# Reading an antibody interface on a bacterial helicase-inhibitor domain

## The face the binder covers

Let's start with the surface. The binder sits on a face built from helices and the loops that join them. Part of it is acidic, part is greasy, and in one loop an arginine stands beside a cysteine and a phenylalanine. The target is the replicative helicase inhibitor G39P N-terminal domain-containing protein, from Bacteria, and the chain shown may be one domain of it. The binder is an antibody Fv, a heavy-chain and a light-chain variable domain.

Everything I show you, structures and outcomes alike, is computed by a model; none of it is measured.

Target sequence: MTEDQADYILAQLSVAFPGKPLSVEEVRYWGEKLGPYEFDEAMAAVTLVEDNCRFWPSWAEYKEYLRACRKRPYYELPKGTAMPLSPEEVAKYIQEAREQLRKKAGCGG

Starting binder, heavy chain then light chain: VH: EVQLQESGPSLVKPSQTLSLTCSVTGDYASLLAVSWIRKFPGNKLEYMGYIKIDDITHYHPSLKSRISITRDTSKNQHYLQLSSVTTEDTATYYCANLNGSYWGEGTLVTVSA VL: DIVLTQSPATLSVTPGDSVSLSCRASQSVSVYLHWYQQKSHESPRLLIKYASTLVSGIPSRFSGSGSGTDFTLSINSVETEDFGMYFCQQGYNETFTFGGGTKLEIK

The two are predicted to dock like this:
């Protein structure tokens, strides 16, 4: 999935599991881990995690739901009640961390 | 939609093992993390423990020596075993998903000589 | 164990009244406090998760507030269908516990 899609997944998890702000390190780690996965499967996994976790899931927990979703045809994937997030709402949770990561990378472009 | 249903004996003798089954049906039933809760006479609830999708279990410390929660993913069933029961274990037993969004109907278990 | 103390034990009201139910934790549970309703002969029903997040399908007259040790469930304009037991439950640590409950009954 794209970086924007991974940020959307993280924002959905932040809405679902309030009480701890998402750190720069968590944005980097989850962004790298989510990259190889399809967005629709990751969204289905968010839905299952919301029903089955009390805390922000570890990557190991989330990956188990991802694996289960990958074994299913698209039309059988979970479709939770999560509200769509706008780009502005996603930025609320992720933008500061993404800016810090760009600055730390020291990349000219 | 997910449905949970408890089944098992309604009467158990003291010192025996109480064994209950939670059958899960509906969409994504094989992916459900399940908890067991009981309601005593007098409207008091106790969270007994749970099993996650990775088979990690957590038990209430007061029950730790007597409780076992397991599952069979091929049957979409979860199992509660409570050993060495006494009359104080008389309660309505529920299974629910971990975040409490779906509950079974509950089954009354009486422990009596 | 984290002990949750609910008060009052019984609350008698007339439909249309607005009420607040208290849950106090023996130590901080941050926002990991949930509210359930249980009517006679029914299973518990989740109303509020994480102190203040209204569960989908629950009427907007229900709301929750608080963090740390002091939590409140509020019902704006109680309806006849709201009478029953209310429980708080903490999920802060792995040993989840319930409060003793508040009975909401008709005056």
């Amino acid at each position: 999935m794209t970086e924007d899609q991974a940020d959307y997944i993280l924002a959905q998890l932040s809405v679902a599991f309030p009480g701890k702000p998402l750190s720069v390190e968590e944005v980097r780690y989850w962004g790298e881990k989510l990259g190889p996965y399809e967005f629709d499967e990751a969204m289905a996994a968010v839905t299952l995690v919301e029903d089955n976790c009390r805390f922000w899931p570890s990557w190991a927990e989330y990956k188990e739901y991802l694996r289960a979703c990958r074994k299913r045809p698209y039309y059988e994937l979970p479709k939770g009640t999560a509200m769509p997030l706008s780009p502005e709402e996603v930025a609320k949770y992720i933008q500061e961390a993404r800016e810090q990561l760009r600055k730390k990378a020291g990349c000219g472009g | 939609e997910v449905q949970l249903q408890e089944s098992g004996p309604s009467l158990v003798k003291p010192s025996q093992t109480l064994s209950l089954t939670c059958s899960v049906t509906g969409d994504y039933a094989s992916l459900l993390a399940v908890s067991w809760i009981r309601k005593f006479p007098g409207n008091k609830l106790e969270y007994m423990g749970y099993i996650k999708i990775d088979d990690i279990t957590h038990y209430h410390p007061s029950l730790k020596s007597r409780i076992s929660i397991t599952r069979d993913t091929s049957k979409n069933q979860h199992y509660l075993q409570l050993s060495s029961v006494t009359t104080e274990d008389t309660a309505t037993y529920y299974c629910a998903n971990l975040n409490g969004s779906y509950w079974g109907e509950g089954t009354l278990v009486t422990v009596s000589a | 164990d984290i002990v949750l103390t609910q008060s009052p034990a019984t609350l008698s009201v007339t439909p249309g009244d607005s009420v607040s139910l208290s849950c106090r934790a023996s130590q901080s549970v941050s926002v990991y406090l949930h509210w359930y309703q249980q009517k006679s002969h029914e299973s518990p029903r989740l109303l509020i998760k994480y102190a203040s997040t209204l569960v989908s399908g629950i009427p907007s007259r229900f709301s929750g507030s608080g963090s740390g040790t002091d939590f409140t469930l509020s019902i704006n304009s109680v309806e006849t269908e709201d009478f029953g037991m209310y429980f708080c439950q903490q999920g802060y640590n792995e040993t989840f516990t319930f409060g003793g409950g508040t009975k909401l009954e008709i005056k």

Numbers run sequentially along each chain, so they won't match the usual antibody schemes.

In the starting complex, the heavy chain takes the helices. Its Y28 lies against target L48, R72 and P78, L31 touches A68, A33 meets N52, K52 forms a salt bridge with E61, and I53 rests on E64 and Y65. The third heavy-chain loop, N97 to N99, runs along target E50 to R54. The light chain takes the other side: V31 and Y50 touch target P18, and H34, Y36, Y50 and Q89 all hydrogen-bond to R54, with F96 lying against it.

That design is our first baseline. Each trial changes the current baseline and is judged against it.

## The light chain over P18 and R54

Trial 1 makes three light-chain changes in the first loop: V31S, Y32V and H34W. With them, binding is predicted to come out weaker than for the baseline, which stays put. In the baseline V31 touches target P18, Y32 only grazes P18, R54 and F55, and H34 hydrogen-bonds to R54. The model can't place the variant with confidence, so its new contacts are unknown. My inference is that serine gives up greasy contact with the proline, but the three changes can't be separated.

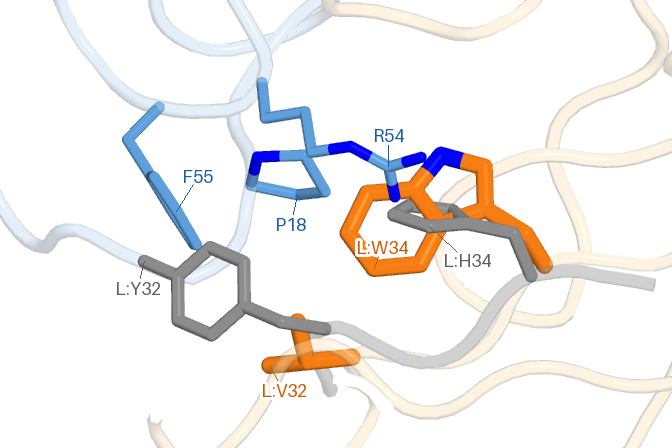
Light-chain Y32V and H34W near target P18, R54 and F55, with the old side chains in gray, the new ones in orange and the target's residues in blue. Dashes in these pictures mark polar contacts in a single prediction; the text follows the consensus of the predictions, so the two can differ.

## The first heavy-chain loop

Trial 2 changes the heavy chain at A29V, S30R and D54G. I'd call this set a clear loser for predicted binding, by a large margin, and the baseline holds. A29 and S30 have no lasting contact with the target, and D54 only brushes E61. There is no trustworthy placement for the variant, and the old contacts don't explain so large a drop. One possibility is that R30 adds positive charge beside Y28, which touches target R72.

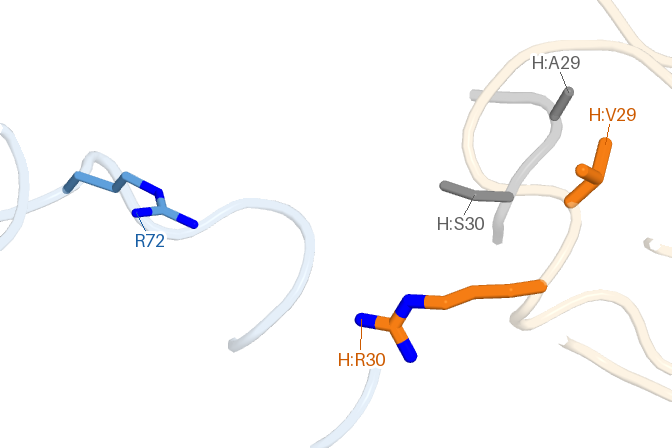
Heavy-chain S30R and A29V, with target R72 drawn.

Trial 3 is a single change, heavy-chain L31G. The complex with this variant is predicted to bind far less tightly than the baseline, so L31 stays. That leucine rests on target A68. Glycine has no side chain to do the same, and losing the greasy contact is the likely cost in this design. The variant's own pose is too uncertain to read.

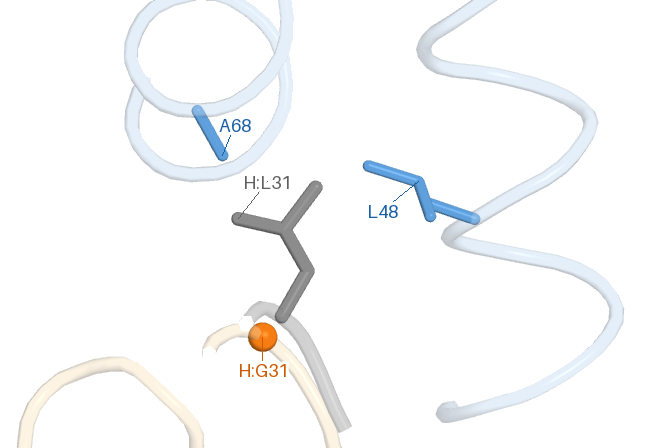
Heavy-chain L31G, with target L48 and A68 drawn.

## Across the three heavy-chain loops

Trial 4 pairs heavy-chain I53W with N99E. Where these are made, the predicted affinity slips a long way, and neither is kept. I53 sits on target E64 and Y65. N99 hydrogen-bonds to the backbone of E50, shares a backbone-to-backbone hydrogen bond with D51, and lies against D51. We get no reliable view of the replacements. A glutamate next to E50 and D51 plausibly meets like charge, though I53W may share the blame.

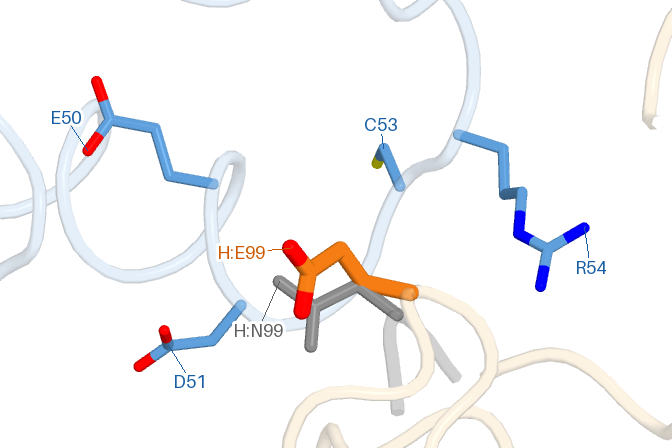
Heavy-chain N99E, with target E50, D51, C53 and R54 drawn.

Trial 5 pairs heavy-chain Y28S with I53A. With both, binding is predicted to come out weaker than for the baseline, and the baseline is unchanged. Y28 covers target L48, R72 and P78 and hydrogen-bonds to the backbone of E76, while I53 covers E64 and Y65. Both new side chains are much smaller, so I infer lost contact area. The model is unsure where the variant sits, and the pair can't be split.

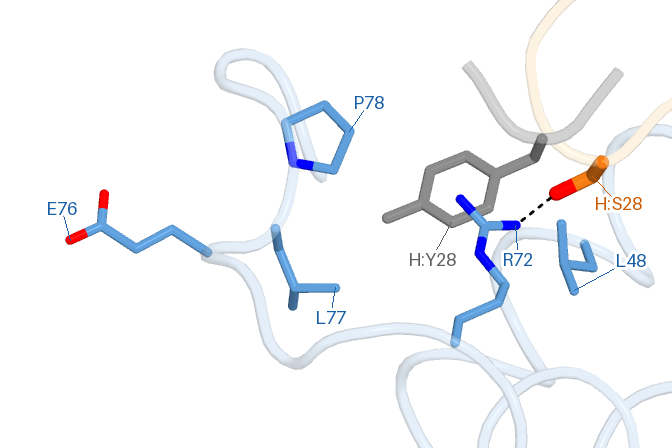
Heavy-chain Y28S, with target L48, R72, E76, L77 and P78 drawn.

Trial 6 keeps I53A but joins it to heavy-chain A33E. I'd call this pair a heavy loser for predicted binding, and it is set aside. A33 is a small residue against target N52, with a hydrogen bond from its own backbone to N52. Glutamate there is larger and negatively charged, on a face that already carries E50, D51, E61 and E64, so repulsion is a fair guess. The new pose is again unclear, and I53A may contribute.

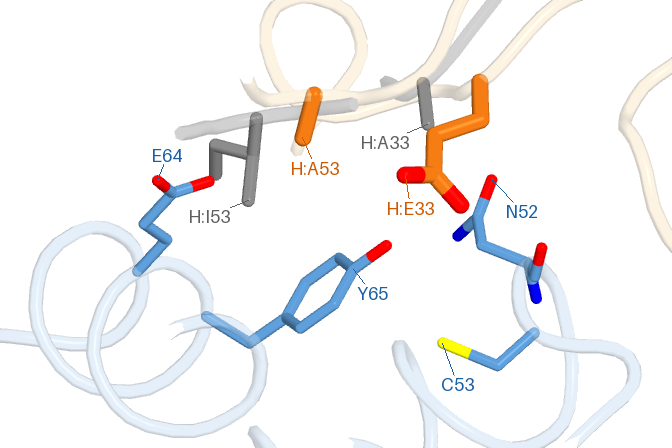
Heavy-chain A33E and I53A, with target N52, C53, E64 and Y65 drawn.

Trial 7 pairs heavy-chain L32H with L98Y. The complex with this variant is predicted to bind less tightly than the baseline, which carries on. L32 makes only passing contact with target N52. L98 does more: it rests on N52, and its backbone hydrogen-bonds to R54. Tyrosine is bulkier than leucine and may not suit that spot. With no dependable pose and two changes together, I can't say which one matters.

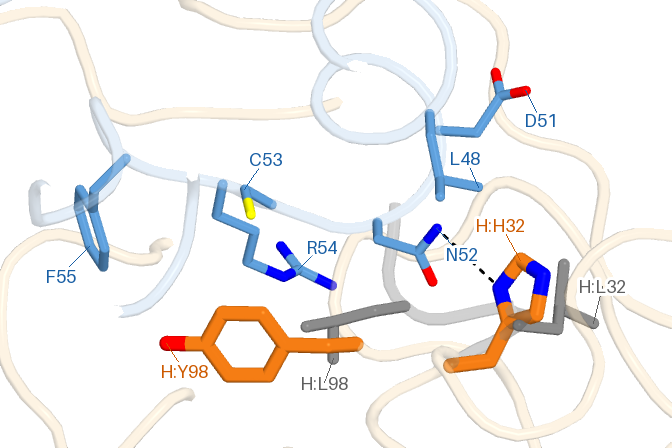
Heavy-chain L98Y and L32H, with target L48, D51, N52, C53, R54 and F55 drawn.

Trial 8 pairs heavy-chain L31Y with A33G. Where these are made, the predicted affinity slips badly, and the baseline keeps both old residues. L31 touches target A68, and A33 touches N52. The change at 31 adds a large ring, and the change at 33 removes a side chain, so contact with N52 may suffer. That is only an inference, because the variant can't be placed confidently and the two changes arrive together.

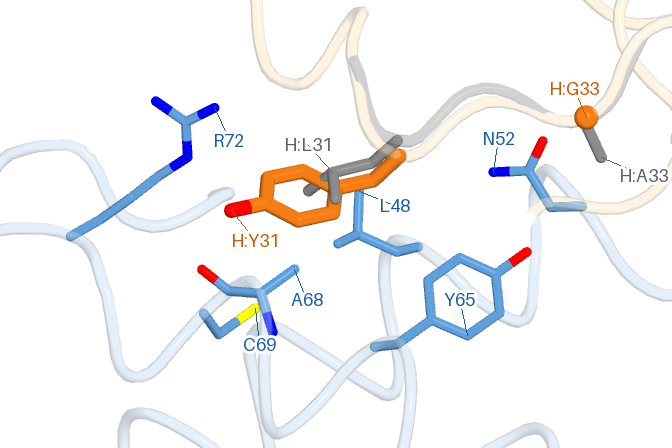
Heavy-chain L31Y and A33G, the variant laid onto the earlier design's pose, with target L48, N52, Y65, A68, C69 and R72 drawn.

Trial 9 goes back to position 28, this time alone: heavy-chain Y28D. With it, binding is predicted to come out far weaker than for the baseline, so Y28 remains. The tyrosine's ring lies against target L48, R72 and P78, and its side chain hydrogen-bonds to the backbone of E76. Aspartate is small and charged, and can't replace that aromatic surface. The model offers no firm pose for it, but here the loss belongs to one change.

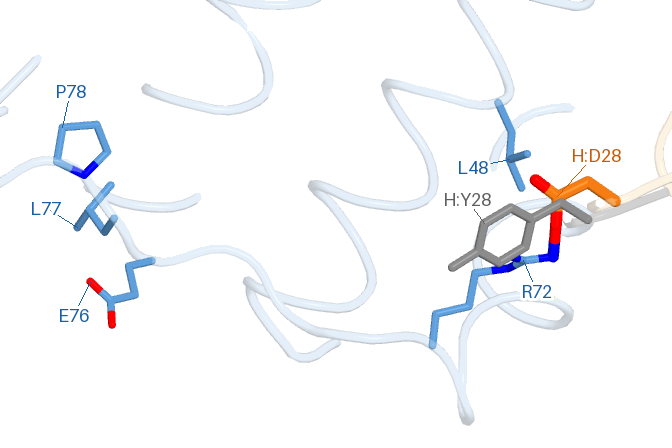
Heavy-chain Y28D, with target L48, R72, E76, L77 and P78 drawn.

## Around N52 and D51

Trial 10 is heavy-chain L32Y on its own. I'd call it a winner for predicted binding, and Y32 joins the baseline. The old leucine only skims target N52. The tyrosine lies against L48, D51 and N52 and hydrogen-bonds to D51. The likely reason is that tyrosine offers both a ring for the greasy neighbour and a polar group for the acid.

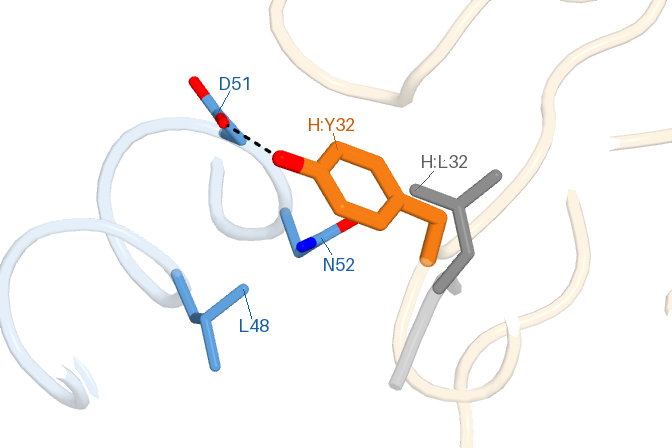
Heavy-chain L32Y, with target L48, D51 and N52 drawn.

Trial 11 combines heavy-chain N99M with light-chain V31I. The complex with this variant is predicted to bind more tightly than the baseline, so both changes are carried forward. M99 gives up the hydrogen bond to the backbone of target E50, keeps the backbone pairing with D51, and now touches D51, C53 and R54. I31 reaches P18 and G19, where valine only grazed G19. Elsewhere, heavy-chain Y28 reaches C69 and S101 hydrogen-bonds to D51. Added greasy contact is the plausible link, but the trial doesn't tell us which change earns it.

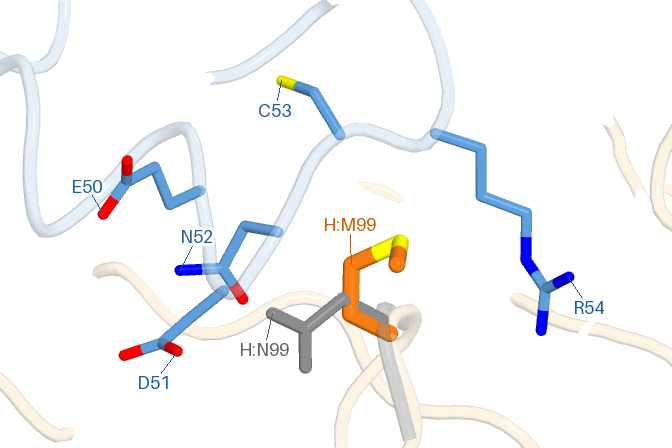
Heavy-chain N99M, with target E50, D51, N52, C53 and R54 drawn.

Trial 12 pairs heavy-chain I53H with L98K. Where these are made, the predicted affinity slips by a large amount, and the baseline stays. H53 now touches target N52 and hydrogen-bonds to Y65, but I53's contact with E64 is gone. K98 turns to D51, and L98's hold on N52 and R54 is lost. The whole pose shifts, and Y32 loses its hydrogen bond to D51. So new polar contacts appear, yet they don't seem to repay the greasy ones given up.

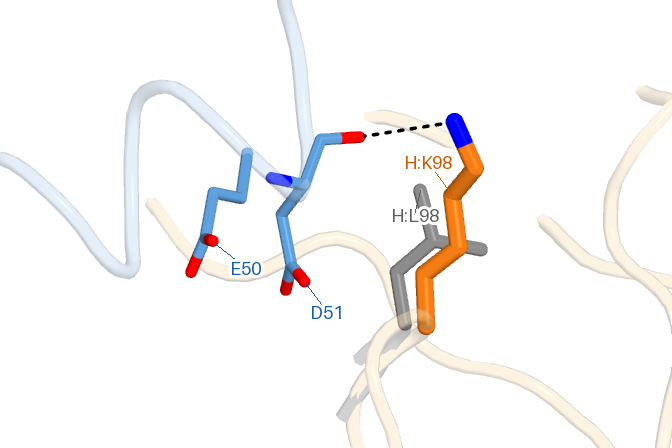
Heavy-chain L98K, the old binder laid onto the new pose, with target E50 and D51 drawn.

## Both chains around P18 and R54

Trial 13 is light-chain I31N alone. With it, binding is predicted to come out weaker than for the baseline, so I31 stays. The isoleucine lies on target P18 and G19. The asparagine instead hydrogen-bonds to the backbone of P18, and light-chain N93 gains a backbone hydrogen bond to R54. Two hydrogen bonds appear, and the prediction still falls. I infer that this proline corner favors a greasy side chain over a polar one.

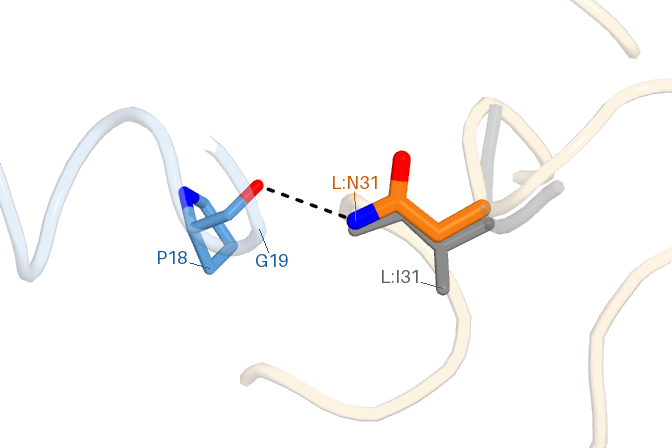
Light-chain I31N, with target P18 and G19 drawn.

Trial 14 makes three heavy-chain changes: D54E, L98I and Y102R. I'd call the set neutral for predicted binding, and the baseline is kept as it was. I98 holds the same contacts as L98, on target N52 and R54, which is what you'd expect from two greasy side chains of equal size. E54 comes near E64, like charge to like charge, and R102 loses a faint touch on D51. Small gains by heavy-chain Y28 and light-chain Y36 sit alongside a lost contact between M99 and R54.

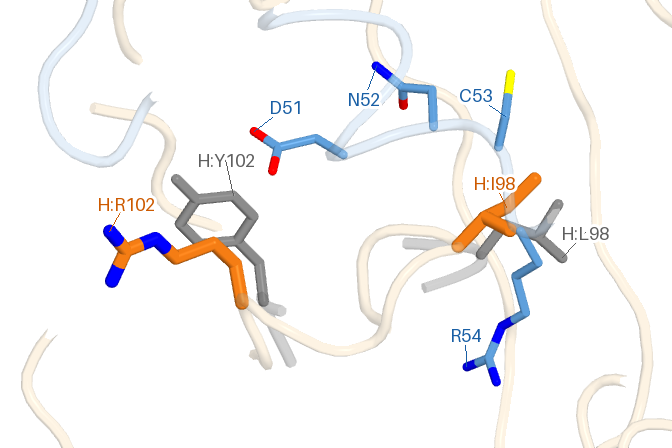
Heavy-chain L98I and Y102R, with target D51, N52, C53 and R54 drawn.

Trial 15 spans both chains: heavy-chain K52P and S101G, with light-chain Y50V. The complex with this variant is predicted to bind far less tightly than the baseline, and none of the three is kept. K52 loses its salt bridge to target E61, S101 its hydrogen bond to D51, and Y50 its contacts with P18 and R54. The pose moves too, and M99's backbone pairing with D51 goes. None of the new side chains can make the polar contacts of the old ones, which probably matters, though the three can't be ranked.

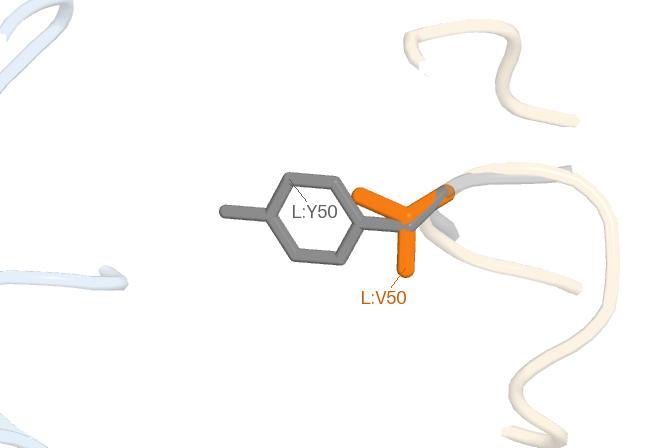
Light-chain Y50V, the old binder laid onto the new pose, with no target residue close enough to be drawn.

## Position 31, position 33 and the arginine

Trial 16 brings back heavy-chain L31G, now with light-chain E94D. Where these are made, the predicted affinity climbs, and both enter the baseline. L31 gives up its contacts with target Y65 and A68, but G31's backbone now hydrogen-bonds to N52. Light-chain E94 had no lasting contact, whereas D94 forms a salt bridge with R54, opposite charges meeting. The same glycine did badly in the starting design, so its effect seems to depend on its surroundings, or on its partner here. The trial can't say which.

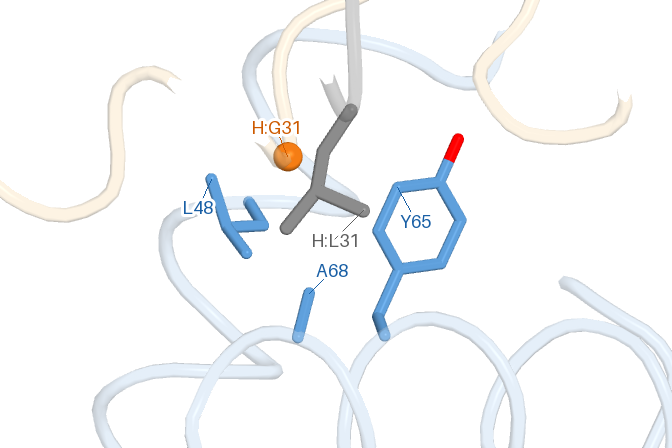
Heavy-chain L31G, with target L48, Y65 and A68 drawn.

Trial 17 combines heavy-chain A33P and Y50F with light-chain F96L. With all three, binding is predicted to come out stronger than for the baseline, and they are carried forward together. P33 still touches target N52 but loses the backbone hydrogen bond, as proline has no backbone N–H to give. F50 grazes R54 just as Y50 did, and L96 still lies on R54. The contacts hardly change, so they don't explain the gain.

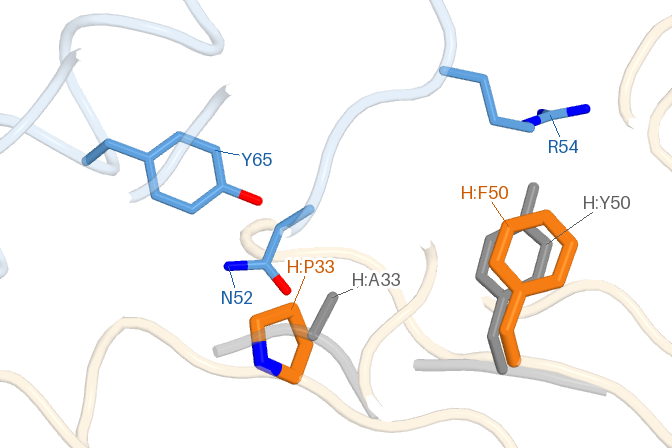
Heavy-chain A33P and Y50F, the old binder laid onto the new pose, with target N52, R54 and Y65 drawn.

Trial 18 is heavy-chain M99W alone. I'd call it a severe loser for predicted binding, and M99 stays. Tryptophan still touches target D51, C53 and R54, and even adds hydrogen bonds to the backbones of E50 and C53. But the backbone pairing with D51 is gone, and heavy-chain D54 ends up near E61, like charge again. The contact list alone doesn't account for so large a fall; the sheer size of tryptophan is my best guess.

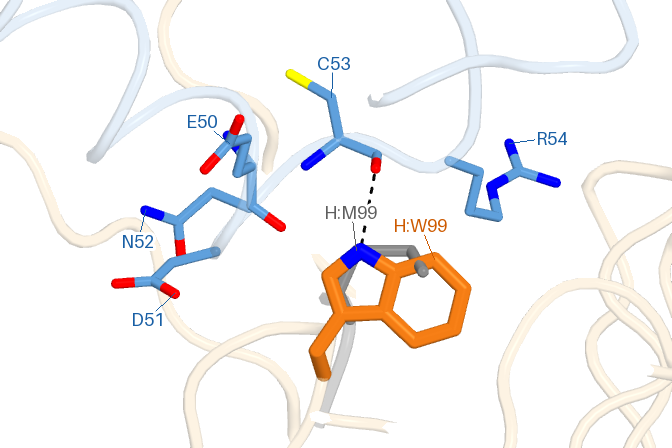
Heavy-chain M99W, the old binder laid onto the new pose, with target E50, D51, N52, C53 and R54 drawn.

## The whole complex

The best design overall is therefore the baseline left by trial 17, predicted to bind far better than the start. It carries heavy-chain L31G, L32Y, A33P, Y50F and N99M, and light-chain V31I, E94D and F96L.

Best design, heavy chain then light chain: VH: EVQLQESGPSLVKPSQTLSLTCSVTGDYASGYPVSWIRKFPGNKLEYMGFIKIDDITHYHPSLKSRISITRDTSKNQHYLQLSSVTTEDTATYYCANLMGSYWGEGTLVTVSA VL: DIVLTQSPATLSVTPGDSVSLSCRASQSVSIYLHWYQQKSHESPRLLIKYASTLVSGIPSRFSGSGSGTDFTLSINSVETEDFGMYFCQQGYNDTLTFGGGTKLEIK

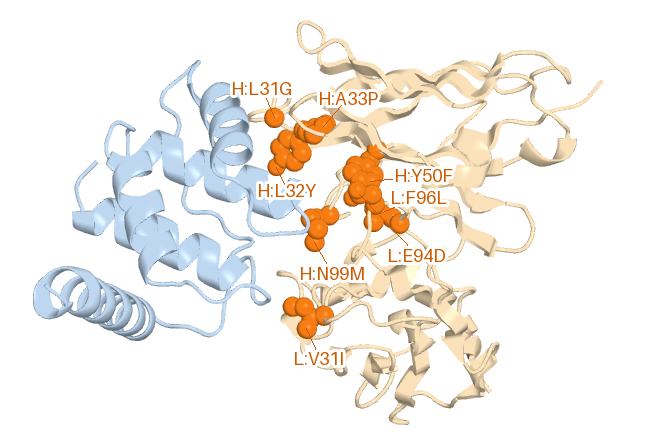
The whole final complex, target in pale blue and binder in pale orange, with the side chains that differ from the start as orange spheres.

## What this target wants from a binder

The predictions favor aromatic residues where the first heavy-chain loop meets the helices. Keep tyrosine at heavy-chain 28, against target A44, L48 and C69; aspartate alone is costly there. Tyrosine at 32 is the clearest single gain, serving L48, D51 and N52 together. At 33, stay compact: proline is tolerated in good company, while glutamate and glycine both appear in losing combinations. Glycine at 31 depends on context.

Along the acidic stretch, the model favors K52 facing E61, S101 facing D51, and a greasy residue at 98, where isoleucine does as well as leucine within a neutral set. Methionine at 99 belongs to a winning pair, and tryptophan there is a large loss. I53 is worth keeping, since every set that replaces it does worse, though it is never tested alone.

On the light-chain side, P18 favors isoleucine at 31 over asparagine. Y50 supports both P18 and R54, and R54 also welcomes an acid at 94 and a greasy residue at 96.

What to avoid, then, is extra negative charge beside E50 and D51, great bulk at heavy-chain 99, and polar swaps for greasy contacts, even when they bring new hydrogen bonds. Where changes came together, hold the lesson loosely, and remember that all of it still awaits an experiment.